# Fifteen-Letter Words Aside: Fitting a Nanobody to an L,D-TranspeptidaseThe target is an L,D-transpeptidase family protein from Actinomycetota, possibly a single domain of a longer chain. Enzymes of this family crosslink peptidoglycan in bacterial cell walls.

Target sequence: MLAVLLAVALQGCPQRIQVTAPSARSTTATLSMTECGRRVLGPWRARVGRNGLSAHHREGDGTTPTGTFGIGPVVYGLDPDPGLQLRYHRLVCGDWWDGDPRSPTYNSFRHVACGRNPPFAGGSEALWRITPAYRLFAFIRYNAAPAVPGRGSAIFLHVDTGRPTNGCVSLPHARLAAVLRRLRPGAAISIHSA

The binder is a nanobody, and its residues are numbered straight along the chain rather than by an antibody scheme.

Starting nanobody: QVQLVQSGGGLVQAGGSLRLSCAASVRDYGSYIMGWYRQAPGKQRELVADILTVDITRYADSGKGRFTISRDNAKNTVYLQMNRLKPEDTAVYYCHAELKSTGADEAWGQGTQVTVSS

Here is the predicted structure of the unmutated complex.
């Protein structure tokens, strides 16, 4: 009894972010977070892809991929660390997301010396230049390790811009920060339509 | 702010060809999805083609096999090569840009008239 209770306490409660759109064509959704099945944040309005949701997401198609994915383990942003439990990387010049399907590091973070052209081609993002969206963001681990070329890259949970995304999930800054402060290793995000 | 400047277009006989060009005033041009849309009188603006990389392109059915989108990242320029033009291709053609993941920095070119006479 005691050893089992201590083991459960050390592992912590399972964390799940649920993103539910009213239909696959919707550009908005409801986001909630649960811990041990208990809602701890939301329900809140979120934005999703301009072309809705898809189980067959591909690079550049404007849809948010459906499924259940890991999130993190690193959180990125232009902002000072908002008090995260996960590792935070504050963006600096030369911080890229490699979106080149021909690259051996496709769909991952890369640092390149500031002012230098990256060794990967178009489809990649200069993260430090993108505001307000990348004031804070976490990687939704769709098509990650190993990444299949062309199935999509750079699907994030990021700061809302007032418009549909091209595949990411977005929240207003304060609500995103609240979610990110609660995240622990092993959290999952589930994205689906009703 | 993204600025898009188009060139090309004009009057052509059916079966002819035109090449449209659009130059973008941006840094990190490779981060943008570039595209061409068109709008015929009384119709909604519709996608013709878009491109993220040489390997990642989309074409509307109406121009598939006749139209080719390409980009020159060294010149911050996107092209639409239109072959075997038909009268139903007559429209105002618009260049479009947006950031790949966020859809931010959306911009439209000024438009150029393409007229295909029979």
């Amino acid at each position: 009894m005691l050893a089992v209770l201590l083991a459960v306490a050390l592992q912590g409660c399972p964390q799940r972010i649920q993103v539910t759109a009213p239909s696959a064509r919707s550009t908005t959704a409801t986001l909630s977070m649960t811990e041990c099945g208990r809602r701890v944040l939301g329900p809140w309005r979120a934005r999703v892809g301009r072309n809705g949701l898809s189980a067959h997401h591909r690079e550049g198609d404007g849809t948010t991929p459906t499924g259940t994915f890991g999130i993190g383990p690193v959180v990125y942003g232009l902002d000072p660390d908002p008090g995260l439990q996960l590792r935070y990387h504050r963006l600096v010049c030369g911080d890229w997301w490699d979106g080149d399907p021909r690259s051996p590091t496709y769909n991952s973070f890369r640092h390149v010396a500031c002012g230098r052209n990256p060794p990967f081609a178009g489809g990649s993002e200069a993260l430090w230049r993108i505001t307000p969206a990348y004031r804070l963001f976490a990687f939704i681990r769709y098509n990650a390790a190993p990444a299949v070329p062309g199935r999509g890259s750079a699907i994030f949970l990021h700061v809302d811009t007032g418009r549909p995304t091209n595949g990411c999930v977005s929240l207003p800054h304060a609500r995103l920060a609240a979610v990110l402060r609660r995240l622990r290793p092993g959290a999952a995000i589930s994205i689906h339509s009703a | 702010q993204v600025q898009l400047v188009q060139s090309g277009g004009g009057l052509v006989q059916a079966g002819g060809s035109l090449r449209l060009s659009c130059a973008a005033s941006v840094r990190d041009y490779g981060s943008y999805i570039m595209g061409w849309y068109r709008q015929a009188p009384g119709k909604q603006r519709e996608l013709v083609a878009d491109i993220l990389t040489v390997d990642i392109t989309r074409y509307a059915d109406s121009g598939k096999g006749r139209f080719t989108i390409s980009r020159d990242n060294a010149k911050n320029t996107v092209y639409l090569q239109m072959n075997r033009l038909k009268p139903e291709d007559t429209a105002v053609y618009y260049c479009h840009a947006e950031l790949k993941s966020t859809g931010a920095d959306e911009a439209w070119g000024q438009g150029t008239q393409v007229t295909v006479s029979s």

The site is rich in charge. The target's arginines R50, R102, R129 and R163 sit among the acids E59 and E125, with a glycine stretch at G122 and G123 and a ring-lined patch around Y134 and H158. The starting nanobody meets it with all three CDRs. In CDR3, E98 and E106 form salt bridges with the target's R50, while K100 pairs with E59. In CDR2, D55 pairs with R102, and in CDR1, D28 pairs with R129.

Every structure here is computed, and so is every effect, which rests on how a structure prediction model scores the interface; nothing was measured. Each round tests one or two mutations against the reference, the best design so far.

## Round 1: T53→F and E106→D

Under T53→F plus E106→D, the affinity of this binder is predicted to move sharply downward. The reference stays as it was. T53, in CDR2, only grazes the target's G122 and G123, while E106, in CDR3, holds a salt bridge with R50. The model gives no trustworthy placement for the double mutant, so its new contacts can't be read. Aspartate keeps the charge of glutamate but is shorter, and phenylalanine is far bulkier than threonine; either change could be to blame, and this round can't separate them.

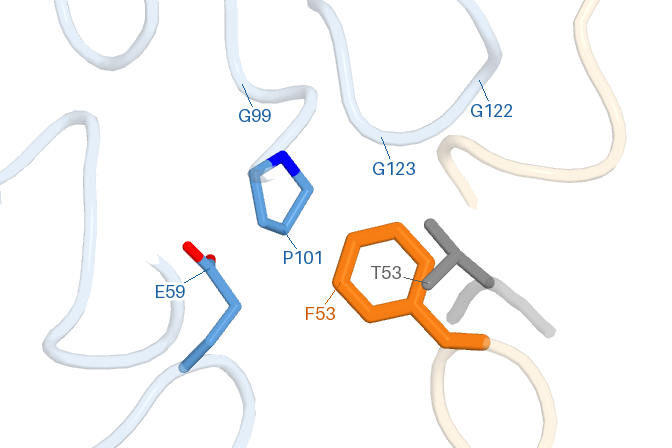
Close-up of T53→F near the target's E59, G99, P101, G122 and G123, with the old side chain in gray, the new one in orange and the target's residues in blue. Only one of the repeated predictions is pictured each time, with dashes for its possible hydrogen bonds; a bond that most other predictions lack is treated as absent in the text.

## Round 2: L52→Y

Quick pass on L52→Y: it seems to hurt binding badly, according to the prediction. The mutation is dropped. L52 is a CDR2 residue that rests against the target's G123 in the reference. With tyrosine there, the model no longer settles on a reliable arrangement. A likely reason is size: tyrosine is larger than leucine and carries a polar hydroxyl, which may not suit the space beside that glycine.

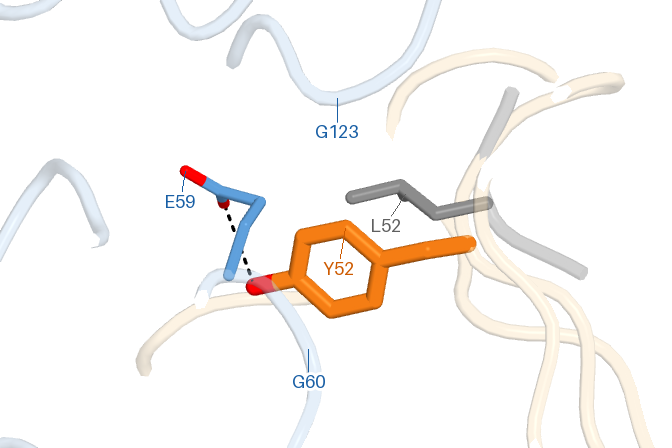
Close-up of L52→Y with the target's E59, G60 and G123.

## Round 3: S101→N

It seems that the S101→N variant binds the target much less strongly than the reference, as far as the model can tell. Serine stays. S101 sits in the middle of CDR3, where it hydrogen-bonds to the target's E125 and also pairs backbone to backbone with N166. The asparagine version has no dependable pose, so the fate of those bonds is unknown. Asparagine is also polar, which makes its greater bulk the more plausible problem.

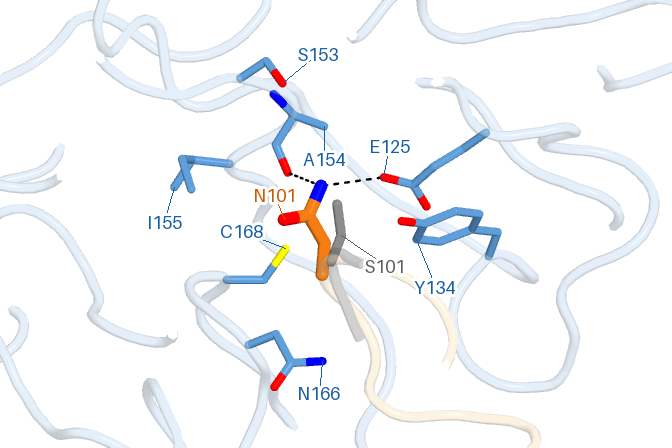
Close-up of S101→N with the target's E125, Y134, S153, A154, I155, N166 and C168.

## Round 4: I33→L and R58→N

Carrying I33→L and R58→N, the nanobody is probably a stronger binder than the reference, by prediction. Both mutations are carried forward. In CDR1, position 33 makes only light contact before and after, trading the target's G60 for R50 while still touching N166. In CDR2, R58 brushes N51, G60 and D61; N58 instead forms a hydrogen bond to the backbone of G60. Elsewhere, E98 gains a salt bridge with the target's R163, and the backbone of G103 gains a hydrogen bond to the same arginine. A compact, polar asparagine may suit the G60 edge, but the two mutations arrived together, so neither can claim the gain.

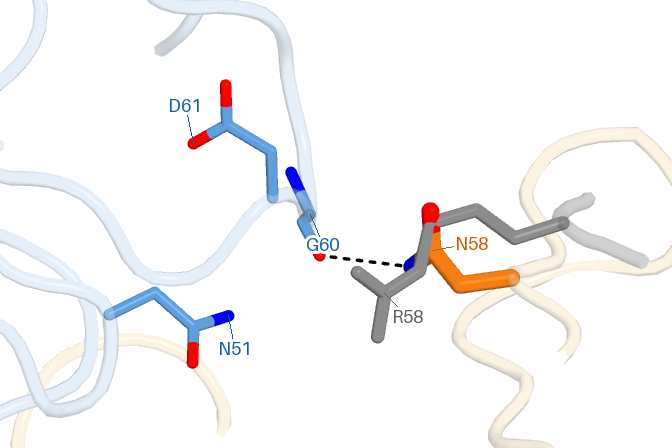
Close-up of R58→N with the target's N51, G60 and D61.

## Round 5: L99→H

Following L99→H, predicted binding to the target is enhanced. The new reference has H99 alongside L33 and N58. L99, in CDR3, lies against the target's I130, and its backbone hydrogen-bonds to N166. Histidine keeps both of those contacts and adds a hydrogen bond to E125 and packing against E125 and Y134. There are costs: D28 gives up its salt bridge with R129, though it gains a hydrogen bond to the backbone of A126, and N58 loses its bond to G60. The likely advantage is that histidine is both polar and aromatic, so it can serve an acid and a tyrosine at once.

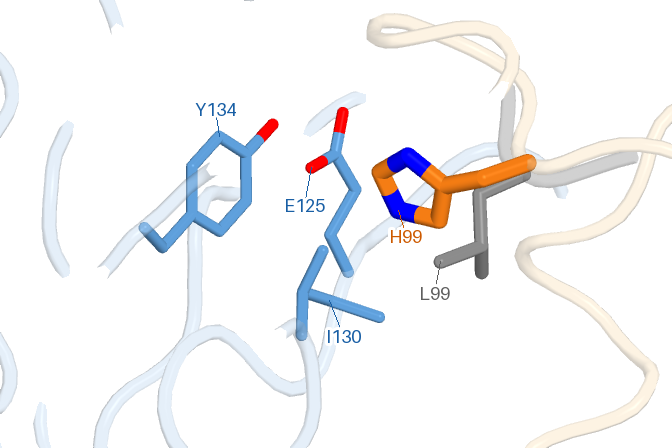
Close-up of L99→H with the target's E125, I130 and Y134.

## Round 6: S101→N

Under S101→N, tried again now that H99 is in place, the affinity of this binder is predicted to move steeply downward. The reference keeps S101. This time the pose can be read, and N101 looks busy: it bonds to the target's E125, Y134 and the backbone of A154, and keeps its backbone pairing with N166. Meanwhile E98 loses its salt bridge with R50, and K100 loses the one with E59. Perhaps the larger side chain earns its local contacts at the expense of charge pairs nearby.

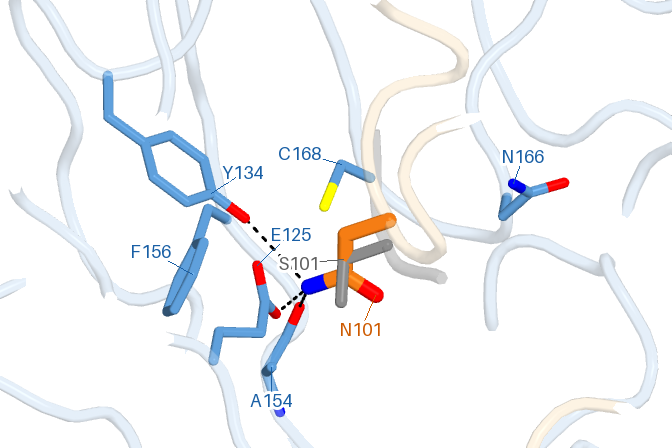
Close-up of S101→N with the target's E125, Y134, A154, F156, N166 and C168.

## Round 7: I56→T and T102→Q

Quick pass on I56→T with T102→Q: the pair seems to hurt binding severely in the model. Neither is kept. I56, in CDR2, packs against the target's E59, and T102, in CDR3, nestles against A133, Y134 and H158. No reliable pose emerges for the variant. Threonine is less greasy than isoleucine, and glutamine is longer and more polar than threonine, so either swap might weaken packing. The round doesn't show which one matters more.

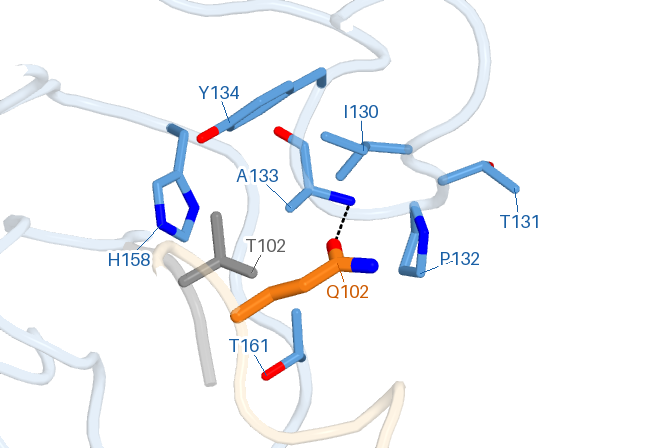
Close-up of T102→Q with the target's I130, T131, P132, A133, Y134, H158 and T161.

## Round 8: L33→R

It seems that the L33→R variant binds the target more strongly than the reference, by the model's estimate. R33 joins N58 and H99 in the new reference. L33 only skims the target's R50 and N166. R33 packs against R50, even though the two carry the same charge, and E98 loses its salt bridge with R50 while keeping the one with R163. The contacts don't readily explain the gain. Arginine's longer side chain offers more surface for packing, but that is at best a partial answer.

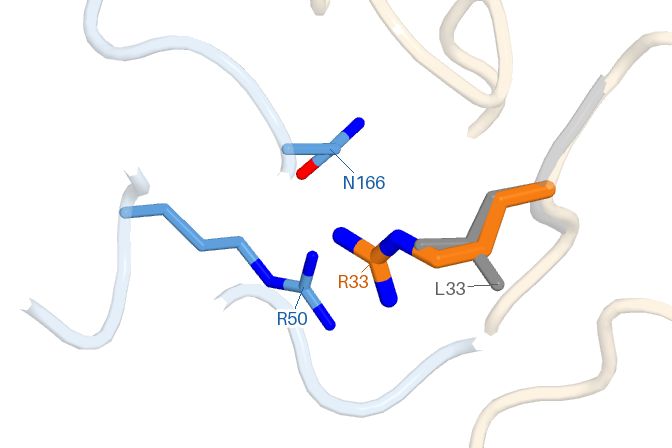
Close-up of L33→R with the target's R50 and N166.

## Round 9: S101→N

Carrying S101→N, now alongside R33, the nanobody is probably a much weaker binder than the reference, the prediction says. S101 remains. N101 again reaches the target's E125, Y134 and the backbone of A154, and T53 now packs against G122. In exchange, D28 loses its hydrogen bond and its packing at A126. Once more the local contacts look generous while the predicted binding falls, which fits the idea that asparagine is too large to sit here without disturbing its surroundings.

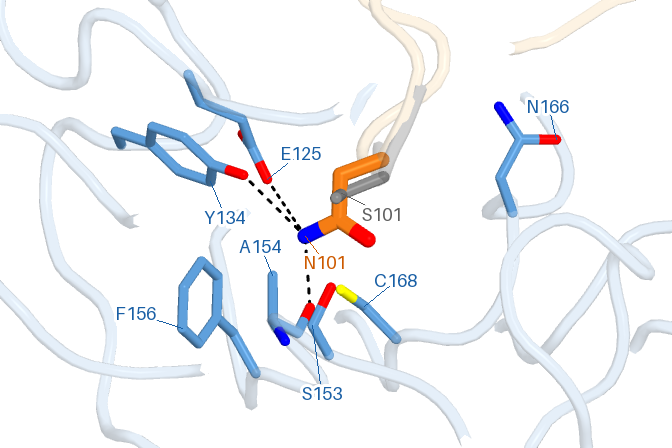
Close-up of S101→N with the target's E125, Y134, S153, A154, F156, N166 and C168.

## Round 10: S31→T and S101→N

Following S31→T and S101→N, predicted binding to the target is greatly reduced. Both are set aside. In CDR1, T31 packs against the target's E125 just as S31 does. N101 repeats its bonds to E125, Y134 and the backbone of A154. D28 regains a salt bridge with R129 but lets go of W96 and the backbone of A126. S101→N alone gave a similarly large drop, so it probably accounts for much of this one; the effect of S31→T stays unresolved.

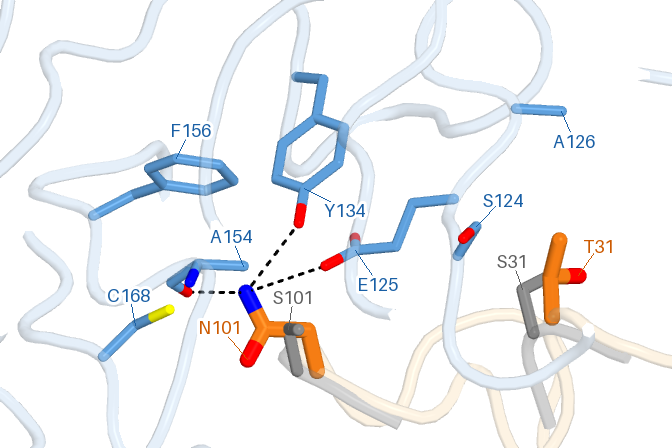
Close-up of S101→N and S31→T with the target's S124, E125, A126, Y134, A154, F156 and C168.

## Round 11: N58→D

Under N58→D, the affinity of this binder is predicted to move downward. The mutation is not adopted. N58, in CDR2, has only a light touch on the target's G60, and D58 has no lasting contact at all. The two side chains are nearly the same size, so the added negative charge is the likelier cause, especially with the target's acidic E59 and D61 flanking that glycine.

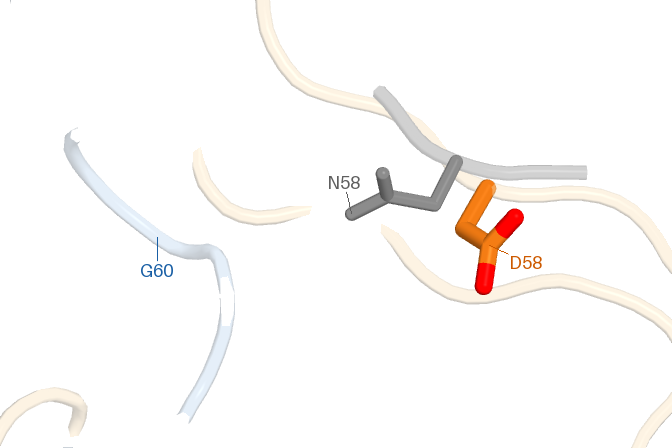
Close-up of N58→D with the target's G60.

## Round 12: D105→L

Quick pass on D105→L: it seems to hurt binding, in the model's view. Aspartate stays. D105, late in CDR3, lightly touches the target's I130. L105 touches I130 too, along with R129 and T131, so contact isn't what goes missing. What does go is a negative charge close to the positive R129, and that may be the price.

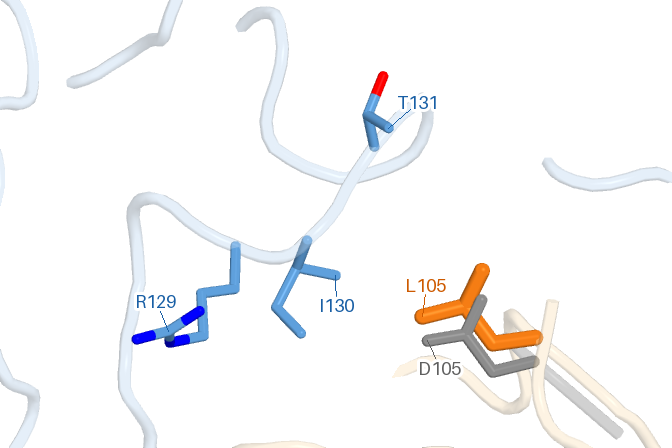
Close-up of D105→L with the target's R129, I130 and T131.

## Round 13: Y29→F

It seems that the Y29→F variant binds the target about as strongly as the reference, by prediction. The reference still has Y29. This CDR1 residue has no lasting contact with the target, either as tyrosine or as phenylalanine. Removing a hydroxyl that doesn't meet the target would be expected to change little.

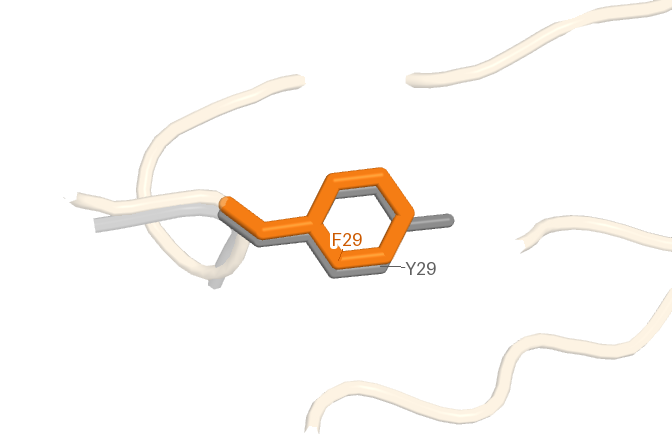
Close-up of Y29→F, with no target residue near enough to be drawn.

## Round 14: N58→D and S101→N

Carrying N58→D and S101→N, the nanobody is probably a far weaker binder than the reference, by prediction. Both are left out. The model can't place this variant with confidence, so there are no new contacts to interpret. On their own, N58→D brought a plain predicted loss and S101→N a large one. The bulk at 101 is therefore the likelier main cause, with the extra negative charge at 58 perhaps adding to it.

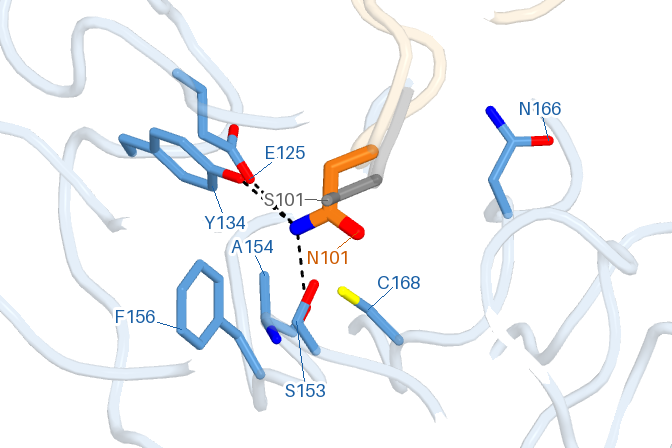
Close-up of S101→N with the target's E125, Y134, S153, A154, F156, N166 and C168.

## Round 15: S101→L

Following S101→L, predicted binding to the target is strongly reduced. Serine keeps its place. In the reference, S101 hydrogen-bonds to the target's E125 and pairs through its backbone with N166. Leucine's side chain can't form hydrogen bonds, and it is bulkier than serine's. The variant has no dependable pose, but size is a concern that asparagine and leucine share.

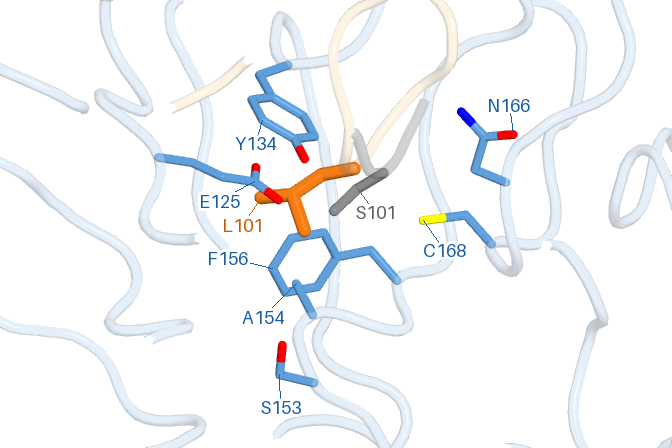
Close-up of S101→L, laid onto the earlier design's pose, with the target's E125, Y134, S153, A154, F156, N166 and C168.

## The design that comes out on top

The overall best is the reference from round 8, which differs from the start by I33→R, R58→N and L99→H. It is predicted to bind far more strongly than the starting nanobody, and the model is confident in its interface.

Final nanobody: QVQLVQSGGGLVQAGGSLRLSCAASVRDYGSYRMGWYRQAPGKQRELVADILTVDITNYADSGKGRFTISRDNAKNTVYLQMNRLKPEDTAVYYCHAEHKSTGADEAWGQGTQVTVSS

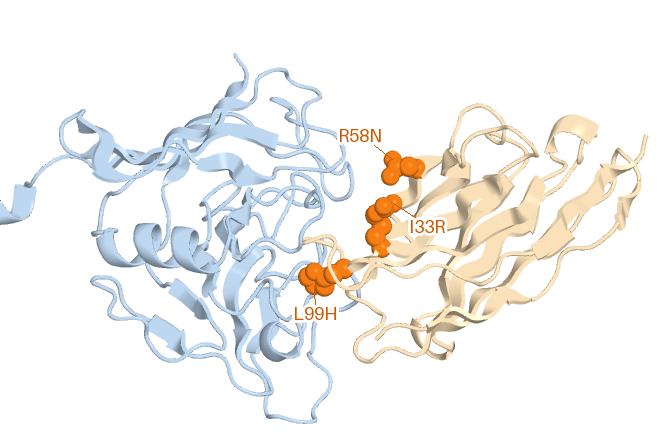
The whole final complex, with the target in pale blue, the binder in pale orange and the side chains that differ from the start as orange spheres.

## What this target wants from a binder

The predictions favor a CDR3 that does most of the work. At 101 they favor a small serine beside the target's E125 and N166: asparagine scores far worse in every setting tried, and so does leucine. Extra contacts there are no guarantee of better binding. At 99 they favor histidine over leucine, since it can bond to E125 and pack against Y134.

Charge should be matched to the site. In the final model, the binder's E98 and E106 pair with the target's R163, D50 with R50, D55 with R102, and K100 with E59. These acids and the lysine look worth keeping, though only E106 was ever changed, and then together with T53. D105 also seems better left acidic than made greasy.

At the edges, the predictions favor arginine over leucine at 33, despite the nearby R50, and neutral asparagine over aspartate at 58. Whether asparagine also beats the original arginine at 58 is less certain, because that swap came with another. Leucine at 52 looks better than tyrosine, while I56 and T102 are best left alone until they are tested separately. Y29 faces no target residue, so swapping it for phenylalanine offers little to gain.

Above all, avoid added bulk at 101, and be wary of negative charge at 58.